Engineer: The target is the protein component of ribonuclease P from Bacillota: MFELPRRRMLKRRNDFQRVYRKGRSLANRYFVLYVFESEELAGRVGFAAGKKLGCAVKRNRVKRLLRESYRLHQQELRPGVALLLVGRQAMLDVKCPVVEKAFISLGRKAGIFKKD

The starting nanobody is: QVQLVESGGGMVQPGGSLRLSCAASGFTVEDANLHWVRRAPGKGPEWVSTIIWDTGMTYYADSVKGRFTISRDNAKNTLYLQMNSLKPEDTALYYCAKNPDPDSYGPNAIAYWGQGTQVTVSS

Structure prediction before any mutation:
Amino acid sequence: MFELPRRRMLKRRNDFQRVYRKGRSLANRYFVLYVFESEELAGRVGFAAGKKLGCAVKRNRVKRLLRESYRLHQQELRPGVALLLVGRQAMLDVKCPVVEKAFISLGRKAGIFKKD
Amino acid sequence: QVQLVESGGGMVQPGGSLRLSCAASGFTVEDANLHWVRRAPGKGPEWVSTIIWDTGMTYYADSVKGRFTISRDNAKNTLYLQMNSLKPEDTALYYCAKNPDPDSYGPNAIAYWGQGTQVTVSS
């Protein structure tokens, strides 16, 4: 299933703060991944791009690339986690395949995928 | 050598405003994950706010969200905390804080602290 319904999204800025505050983080060249073990927020995901990345068009493109990478692999995720993905400046110059590979790699390191 | 020096604290009435400053040396604020942490009388440290170096993302504790704004001035190598609509429960010693390296993002991995600046909110 590649559908990412609205109920799966972190809906509020407060939910972003909770994932940041209480979660753990890993980063690669392209983005920061925050992982929060939570029954309340389990299965939810948020995407962000800070103002330092530039105008709204650039920030929305970054969020879209992150969202697409997540959507393609969401069925591979283990239960019980909430995720926040925050784009870094290197994402401004890459396309979906690069971000998708980076998501798989960092997600494996972070332990967010189901075991084989 | 990393140094963080806070200033701008003082006494203010409820509803008032203050701007805290944190002068940094030994590193560039543009390259660091920086935090404000406070310690109220008789309490342990409470994370207040964070600014992330490369993404520019800002984060706030629920208790201060909408009232406080973290920012930095790269030319002055200074971190700020603008505090509006101050309440008596905001009374605390406020610390500027830094993670040990740019890839350490969370407020639970802080390695460097200033000496703090006192903020007192009372009638």

Where do they meet?

Analyst: The structures and binding changes here are all computed, not measured, and numbering is sequential along each chain, not by an antibody scheme. Binder Trp47, Thr50, Tyr59 and Pro107 surround the target's helical Tyr20. In CDR2, Thr55 and Met57 rest on target Val86, and Asp54 pairs with target Arg88. CDR3's Tyr105 covers the target's strand residues Ala27 and Val32.

Engineer: What's the likely effect of D101N/D103E?

Analyst: Likely a gain in binding, so this becomes the parent. In CDR3, Asp103 only grazes target Arg88, whereas the longer glutamate forms a salt bridge with it. Position 101 has no lasting contact either way. The bridge is a plausible cause, but this step doesn't separate the substitutions.

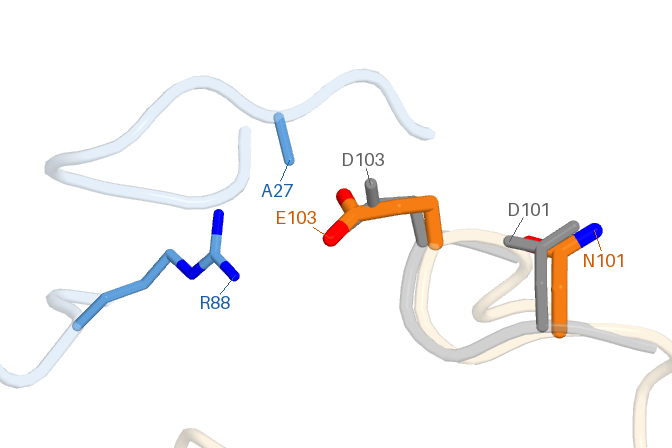
D101N/D103E with target Ala27 and Arg88, showing old side chains in gray, new ones in orange and target residues in blue. The close-ups each come from a single predicted structure, whose polar contacts are dashed; only those that persist from model to model count as bonds in the text.

Engineer: Would G56Y be predicted to bind more weakly than the parent, or more strongly?

Analyst: Much more weakly, most likely. CDR2's Gly56 brushes target Lys52, and with tyrosine no reliable binding arrangement emerges. The ring may not fit this parent's loop.

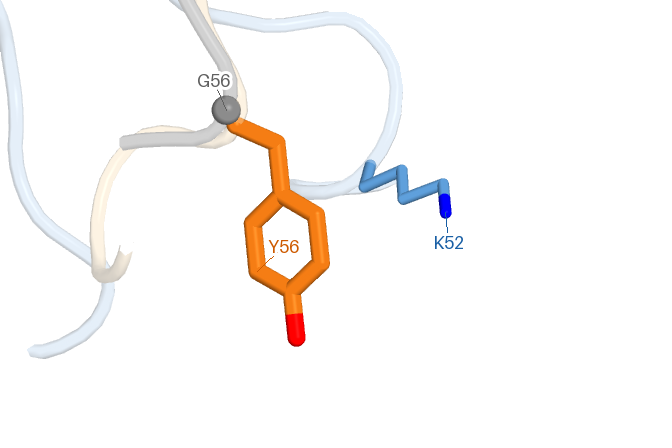
G56Y beside target Lys52.

Engineer: Does T55S/Y105F weaken or strengthen modelled binding?

Analyst: It sharply weakens predicted binding. Binder Thr55 normally lies against target Val86 and Arg88, and binder Tyr105 against target Ala27 and Val32. Removing the former's methyl and the latter's hydroxyl leaves the docking uncertain, and either could be responsible.

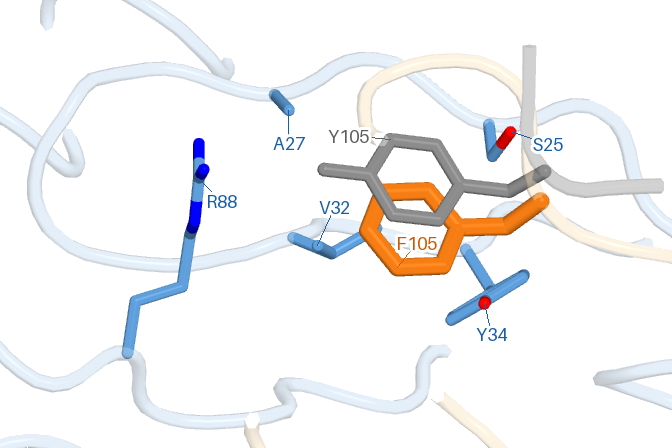
Y105F with target Ser25, Ala27, Val32, Tyr34 and Arg88.

Engineer: A colleague wonders whether W53Y is expected to bind worse than the parent or better. Your opinion?

Analyst: Worse, by prediction. This CDR2 residue keeps its backbone hydrogen bond to target Lys52 and adds a bond to target Arg88, but binder Pro107 loses contact with target Arg21. An extra hydrogen bond need not mean a net gain.

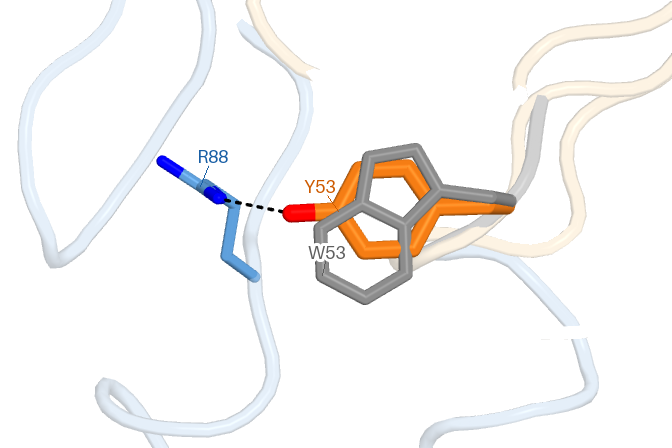
W53Y beside target Arg88.

Engineer: What should I expect from I52T?

Analyst: Likely a loss in binding. CDR2's Ile52 lightly touches target Tyr20 and Tyr34, while the smaller threonine holds no contact. Such faint contacts explain little.

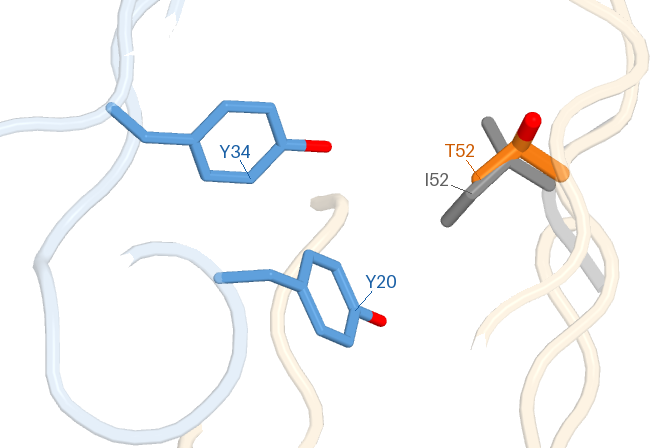
I52T with target Tyr20 and Tyr34.

Engineer: Would Y105K's predicted binding be weaker or stronger than the parent's?

Analyst: Far weaker, most likely, with no dependable placement. Lysine removes the ring covering target Ala27 and Val32 and brings positive charge to an already basic surface, both plausible costs.

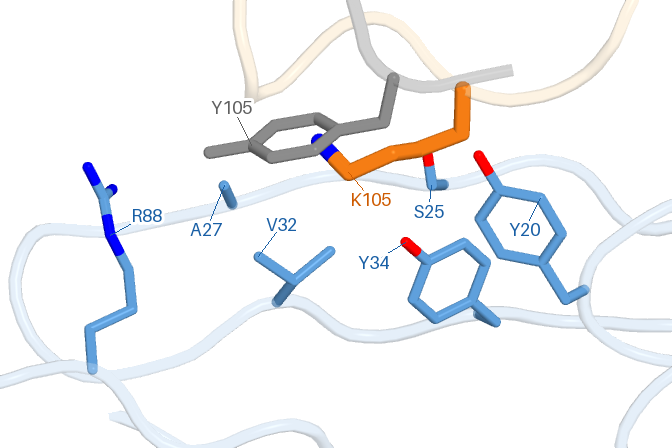
Y105K with target Tyr20, Ser25, Ala27, Val32, Tyr34 and Arg88.

Engineer: Does W53Y/E103D strengthen predicted binding or weaken it?

Analyst: It weakens it greatly in the model. Binder Tyr53 again bonds to target Arg88, and binder Pro107 again leaves target Arg21. The shorter Asp103 also gives up the binder's CDR3 salt bridge to Arg88. Since W53Y alone costs less, glutamate's reach appears to matter.

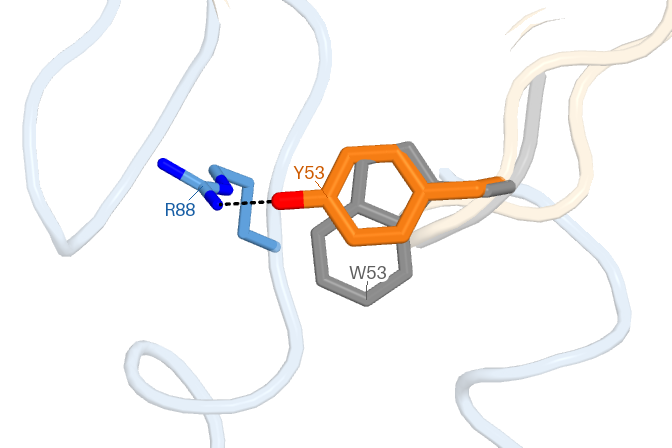
W53Y with target Arg88.

Engineer: My colleague thinks T55Q changes computed binding. Does it, and which way?

Analyst: Yes, binding is predicted to fall steeply. Binder Thr55 fits against target Val86 and Arg88, but the glutamine variant finds no convincing fit. A longer polar side chain may be hard to house there.

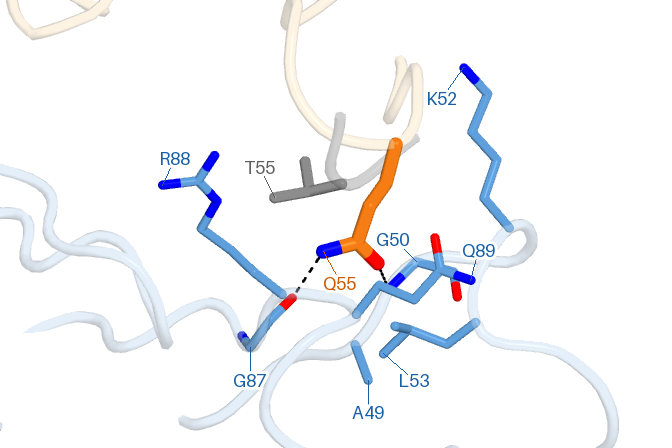
T55Q with target Ala49, Gly50, Lys52, Leu53, Gly87, Arg88 and Gln89.

Engineer: What's the likely effect of W53F/G56D?

Analyst: Likely a large loss. In the parent, Trp53 bonds through its backbone to target Lys52, and Gly56 sits close by. Aspartate might seem to suit that lysine, yet the variant's interface is too uncertain to interpret, and neither substitution can be singled out.

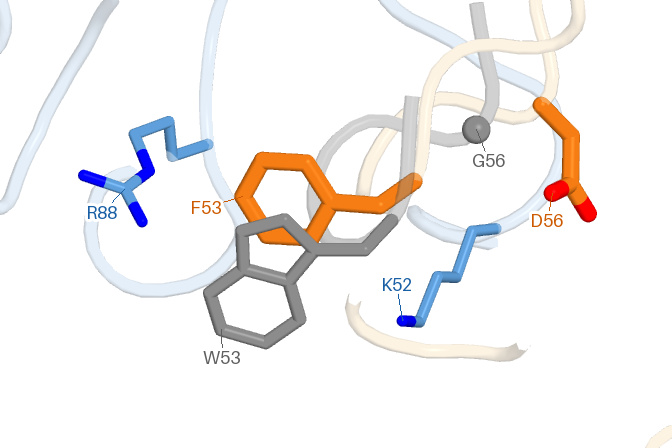
W53F/G56D with target Lys52 and Arg88.

Engineer: Would I52F be expected to bind more weakly or more strongly?

Analyst: Much more weakly, most likely. Isoleucine's light contact with target Tyr20 and Tyr34 gives way to an unsettled complex. Perhaps there is no room for another ring.

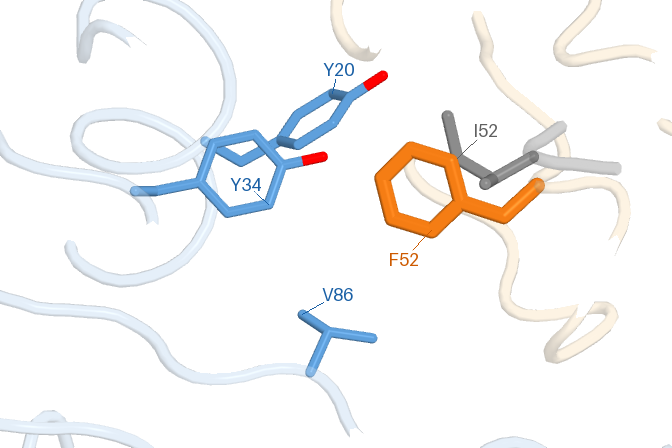
I52F with target Tyr20, Tyr34 and Val86.

Engineer: Does E30S weaken or strengthen modelled binding?

Analyst: It is expected to weaken it severely. CDR1's Glu30 hardly reaches target Lys52, yet with serine the binder has no clear placement. The acid may supply longer-range attraction.

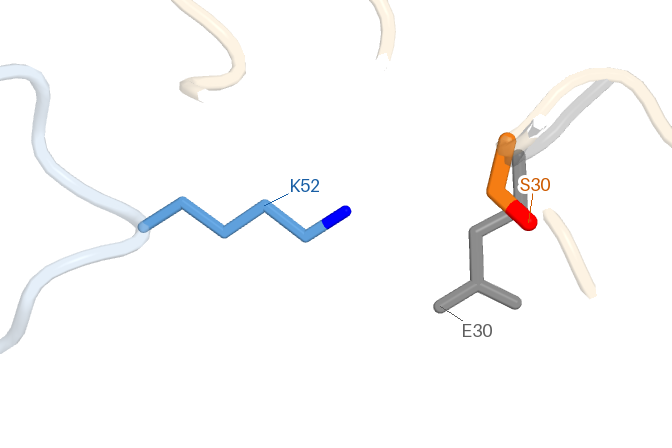
E30S, laid onto the parent's pose, with target Lys52.

Engineer: My colleague asks whether E30K is expected to bind better or worse than the parent. What's your view?

Analyst: Far worse, by prediction, and the docking is unreliable. A positive charge replaces the acid near target Lys52. Together with the serine result, this suggests that the negative charge is useful.

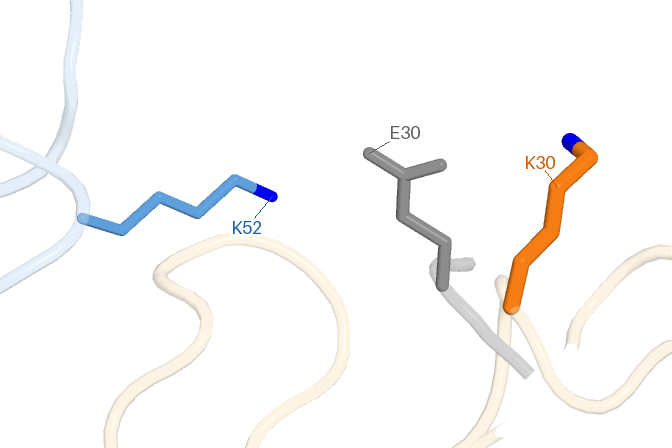
E30K beside target Lys52.

Engineer: What is I52D likely to do?

Analyst: Likely improve binding, making it the new parent. Where isoleucine skims target Tyr20 and Tyr34, aspartate skims only Tyr34. Elsewhere, binder Thr55 gains a backbone-to-backbone hydrogen bond with target Gly50, and binder Trp47 and Asp54 settle against target Gln17 and Arg88, respectively. In exchange, target Tyr20 loses its packing with binder Thr50 and its backbone bond from binder Tyr105, and binder Tyr59 leaves target Gln17. I infer that the benefit comes from CDR2 reseating, perhaps helped by added negative charge.

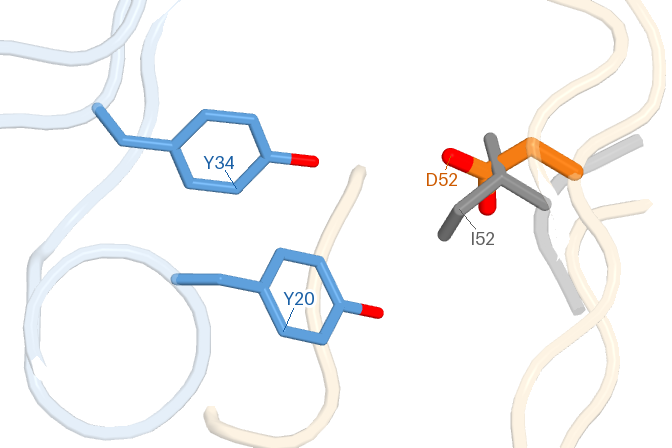
I52D with target Tyr20 and Tyr34.

Engineer: Would D52M/Y105V's predicted binding be weaker or stronger than this parent's?

Analyst: Far weaker, most likely. The binder loses the acid near target Tyr34, along with a tyrosine that covers target Ala27 and Val32 and now hydrogen-bonds to target Arg88 and, by its backbone, Ser25. No trustworthy complex results, and the blame can't be divided.

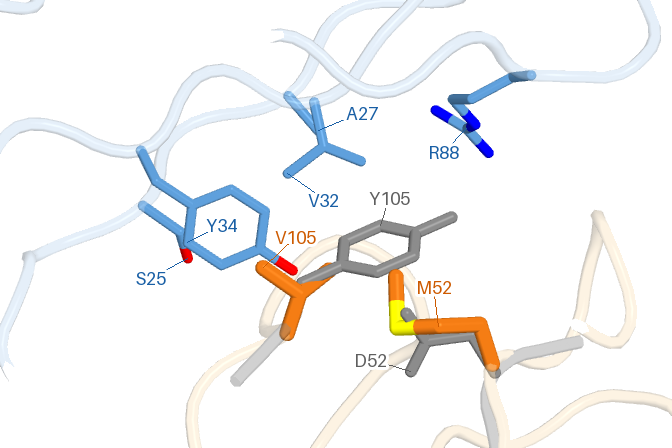
D52M/Y105V, laid onto the parent's pose, with target Ser25, Ala27, Val32, Tyr34 and Arg88.

Engineer: Does G56Y weaken or strengthen modelled binding on this parent?

Analyst: It strengthens predicted binding and is carried forward. Glycine only skirts target Gly50, Lys51 and Lys52, whereas tyrosine lies against target Lys52, Leu53 and Gln89 and hydrogen-bonds to Gln89. Binder Thr55 gains packing with target Gly87 and Arg88, as does binder Tyr105 with Arg88. Target Lys52 loses its bond to binder Trp53 but also escapes the like charge of binder Arg72.

The same substitution fares very badly on the earlier parent, which differs only by I52D. Asp52 may position the loop so that the ring fits.

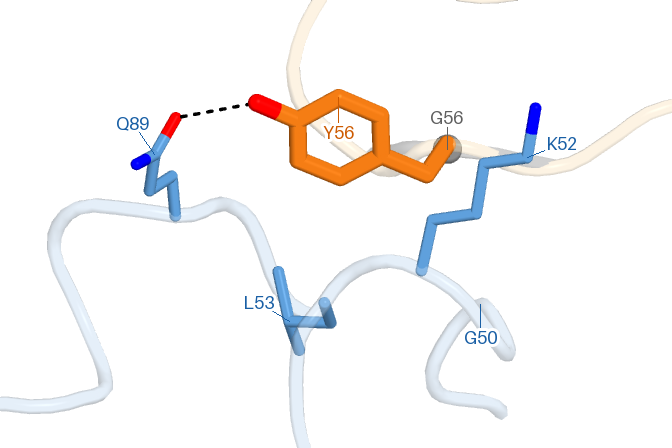
G56Y with target Gly50, Lys52, Leu53 and Gln89.

Engineer: My colleague is undecided on T55V. Is its computed binding poorer than the parent's, or better?

Analyst: Much poorer, the prediction says. Valine swaps threonine's hydroxyl for a methyl, keeping the backbone bond to target Gly50 and contact with Val86 and Arg88, but not Gly87. Binder Met57 comes off target Ala48 and Val86, and binder Asn108 loses its bond to target Arg21's backbone. New packing by binder Thr50, Tyr56 and Pro107 apparently can't compensate.

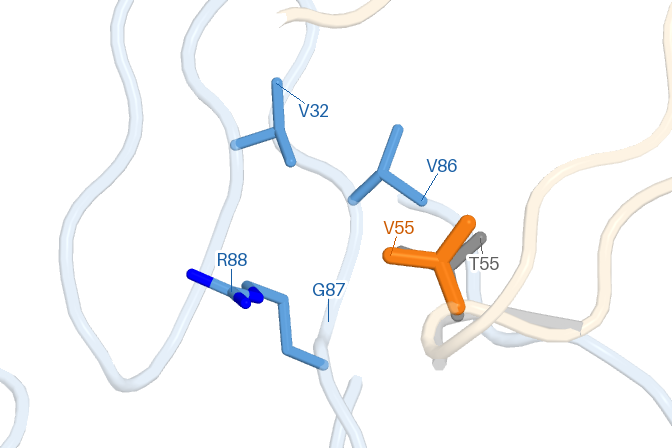
T55V with target Val32, Val86, Gly87 and Arg88.

Engineer: What's the likely effect of T55F?

Analyst: Likely a large loss. Phenylalanine touches only target Lys52, giving up the Gly50 bond and the packing along target Val86 to Arg88. Binder Asp54 and Tyr105 stop resting on target Arg88, and Asp54 loses its backbone bond with target Gln89. The ring seems too bulky for threonine's place.

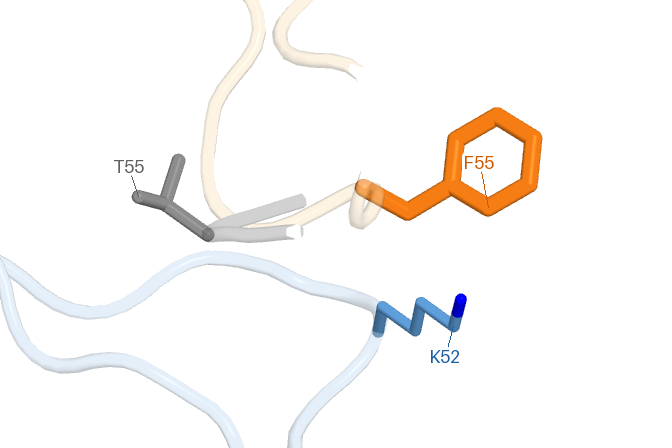
T55F with target Lys52, the old binder laid onto the new pose.

Engineer: Which design comes out best overall?

Analyst: The one carrying I52D/G56Y/D101N/D103E, which has a confidently modelled interface and is predicted to bind far better than the start: QVQLVESGGGMVQPGGSLRLSCAASGFTVEDANLHWVRRAPGKGPEWVSTIDWDTYMTYYADSVKGRFTISRDNAKNTLYLQMNSLKPEDTALYYCAKNPNPESYGPNAIAYWGQGTQVTVSS

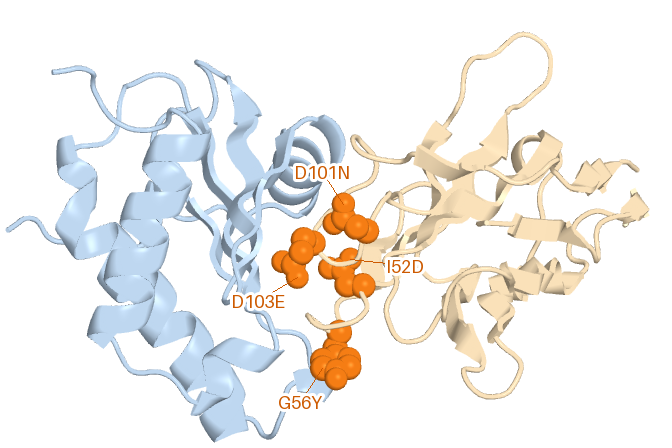
The final complex, with the target pale blue, the binder pale orange and side chains that differ from the start as orange spheres.

Engineer: So what does this target want from a binder?

Analyst: The predictions favor well-placed acids against its basic surface. Binder Asp54 and Glu103 both pair with target Arg88, while binder Glu30 and Asp52 seem to help with little direct contact. In CDR2, they favor small, hydroxyl-bearing threonine at 55, tryptophan over tyrosine at 53, and tyrosine at 56 once Asp52 is present, with Met57 covering target Ala48, Gly50 and Val86. In CDR3, Tyr105 offers a ring to target Ala27 and Val32 and a hydrogen bond to target Arg88. Binder Trp47, Thr50, Tyr59 and Pro107 enclose target Tyr20, though no step tests them.

The predictions argue against replacing binder Thr55, even with a similar shape, removing the acid at 30, shortening the one at 103, or putting phenylalanine at 52 or lysine at 105. They also suggest retrying a rejected substitution after a nearby residue changes.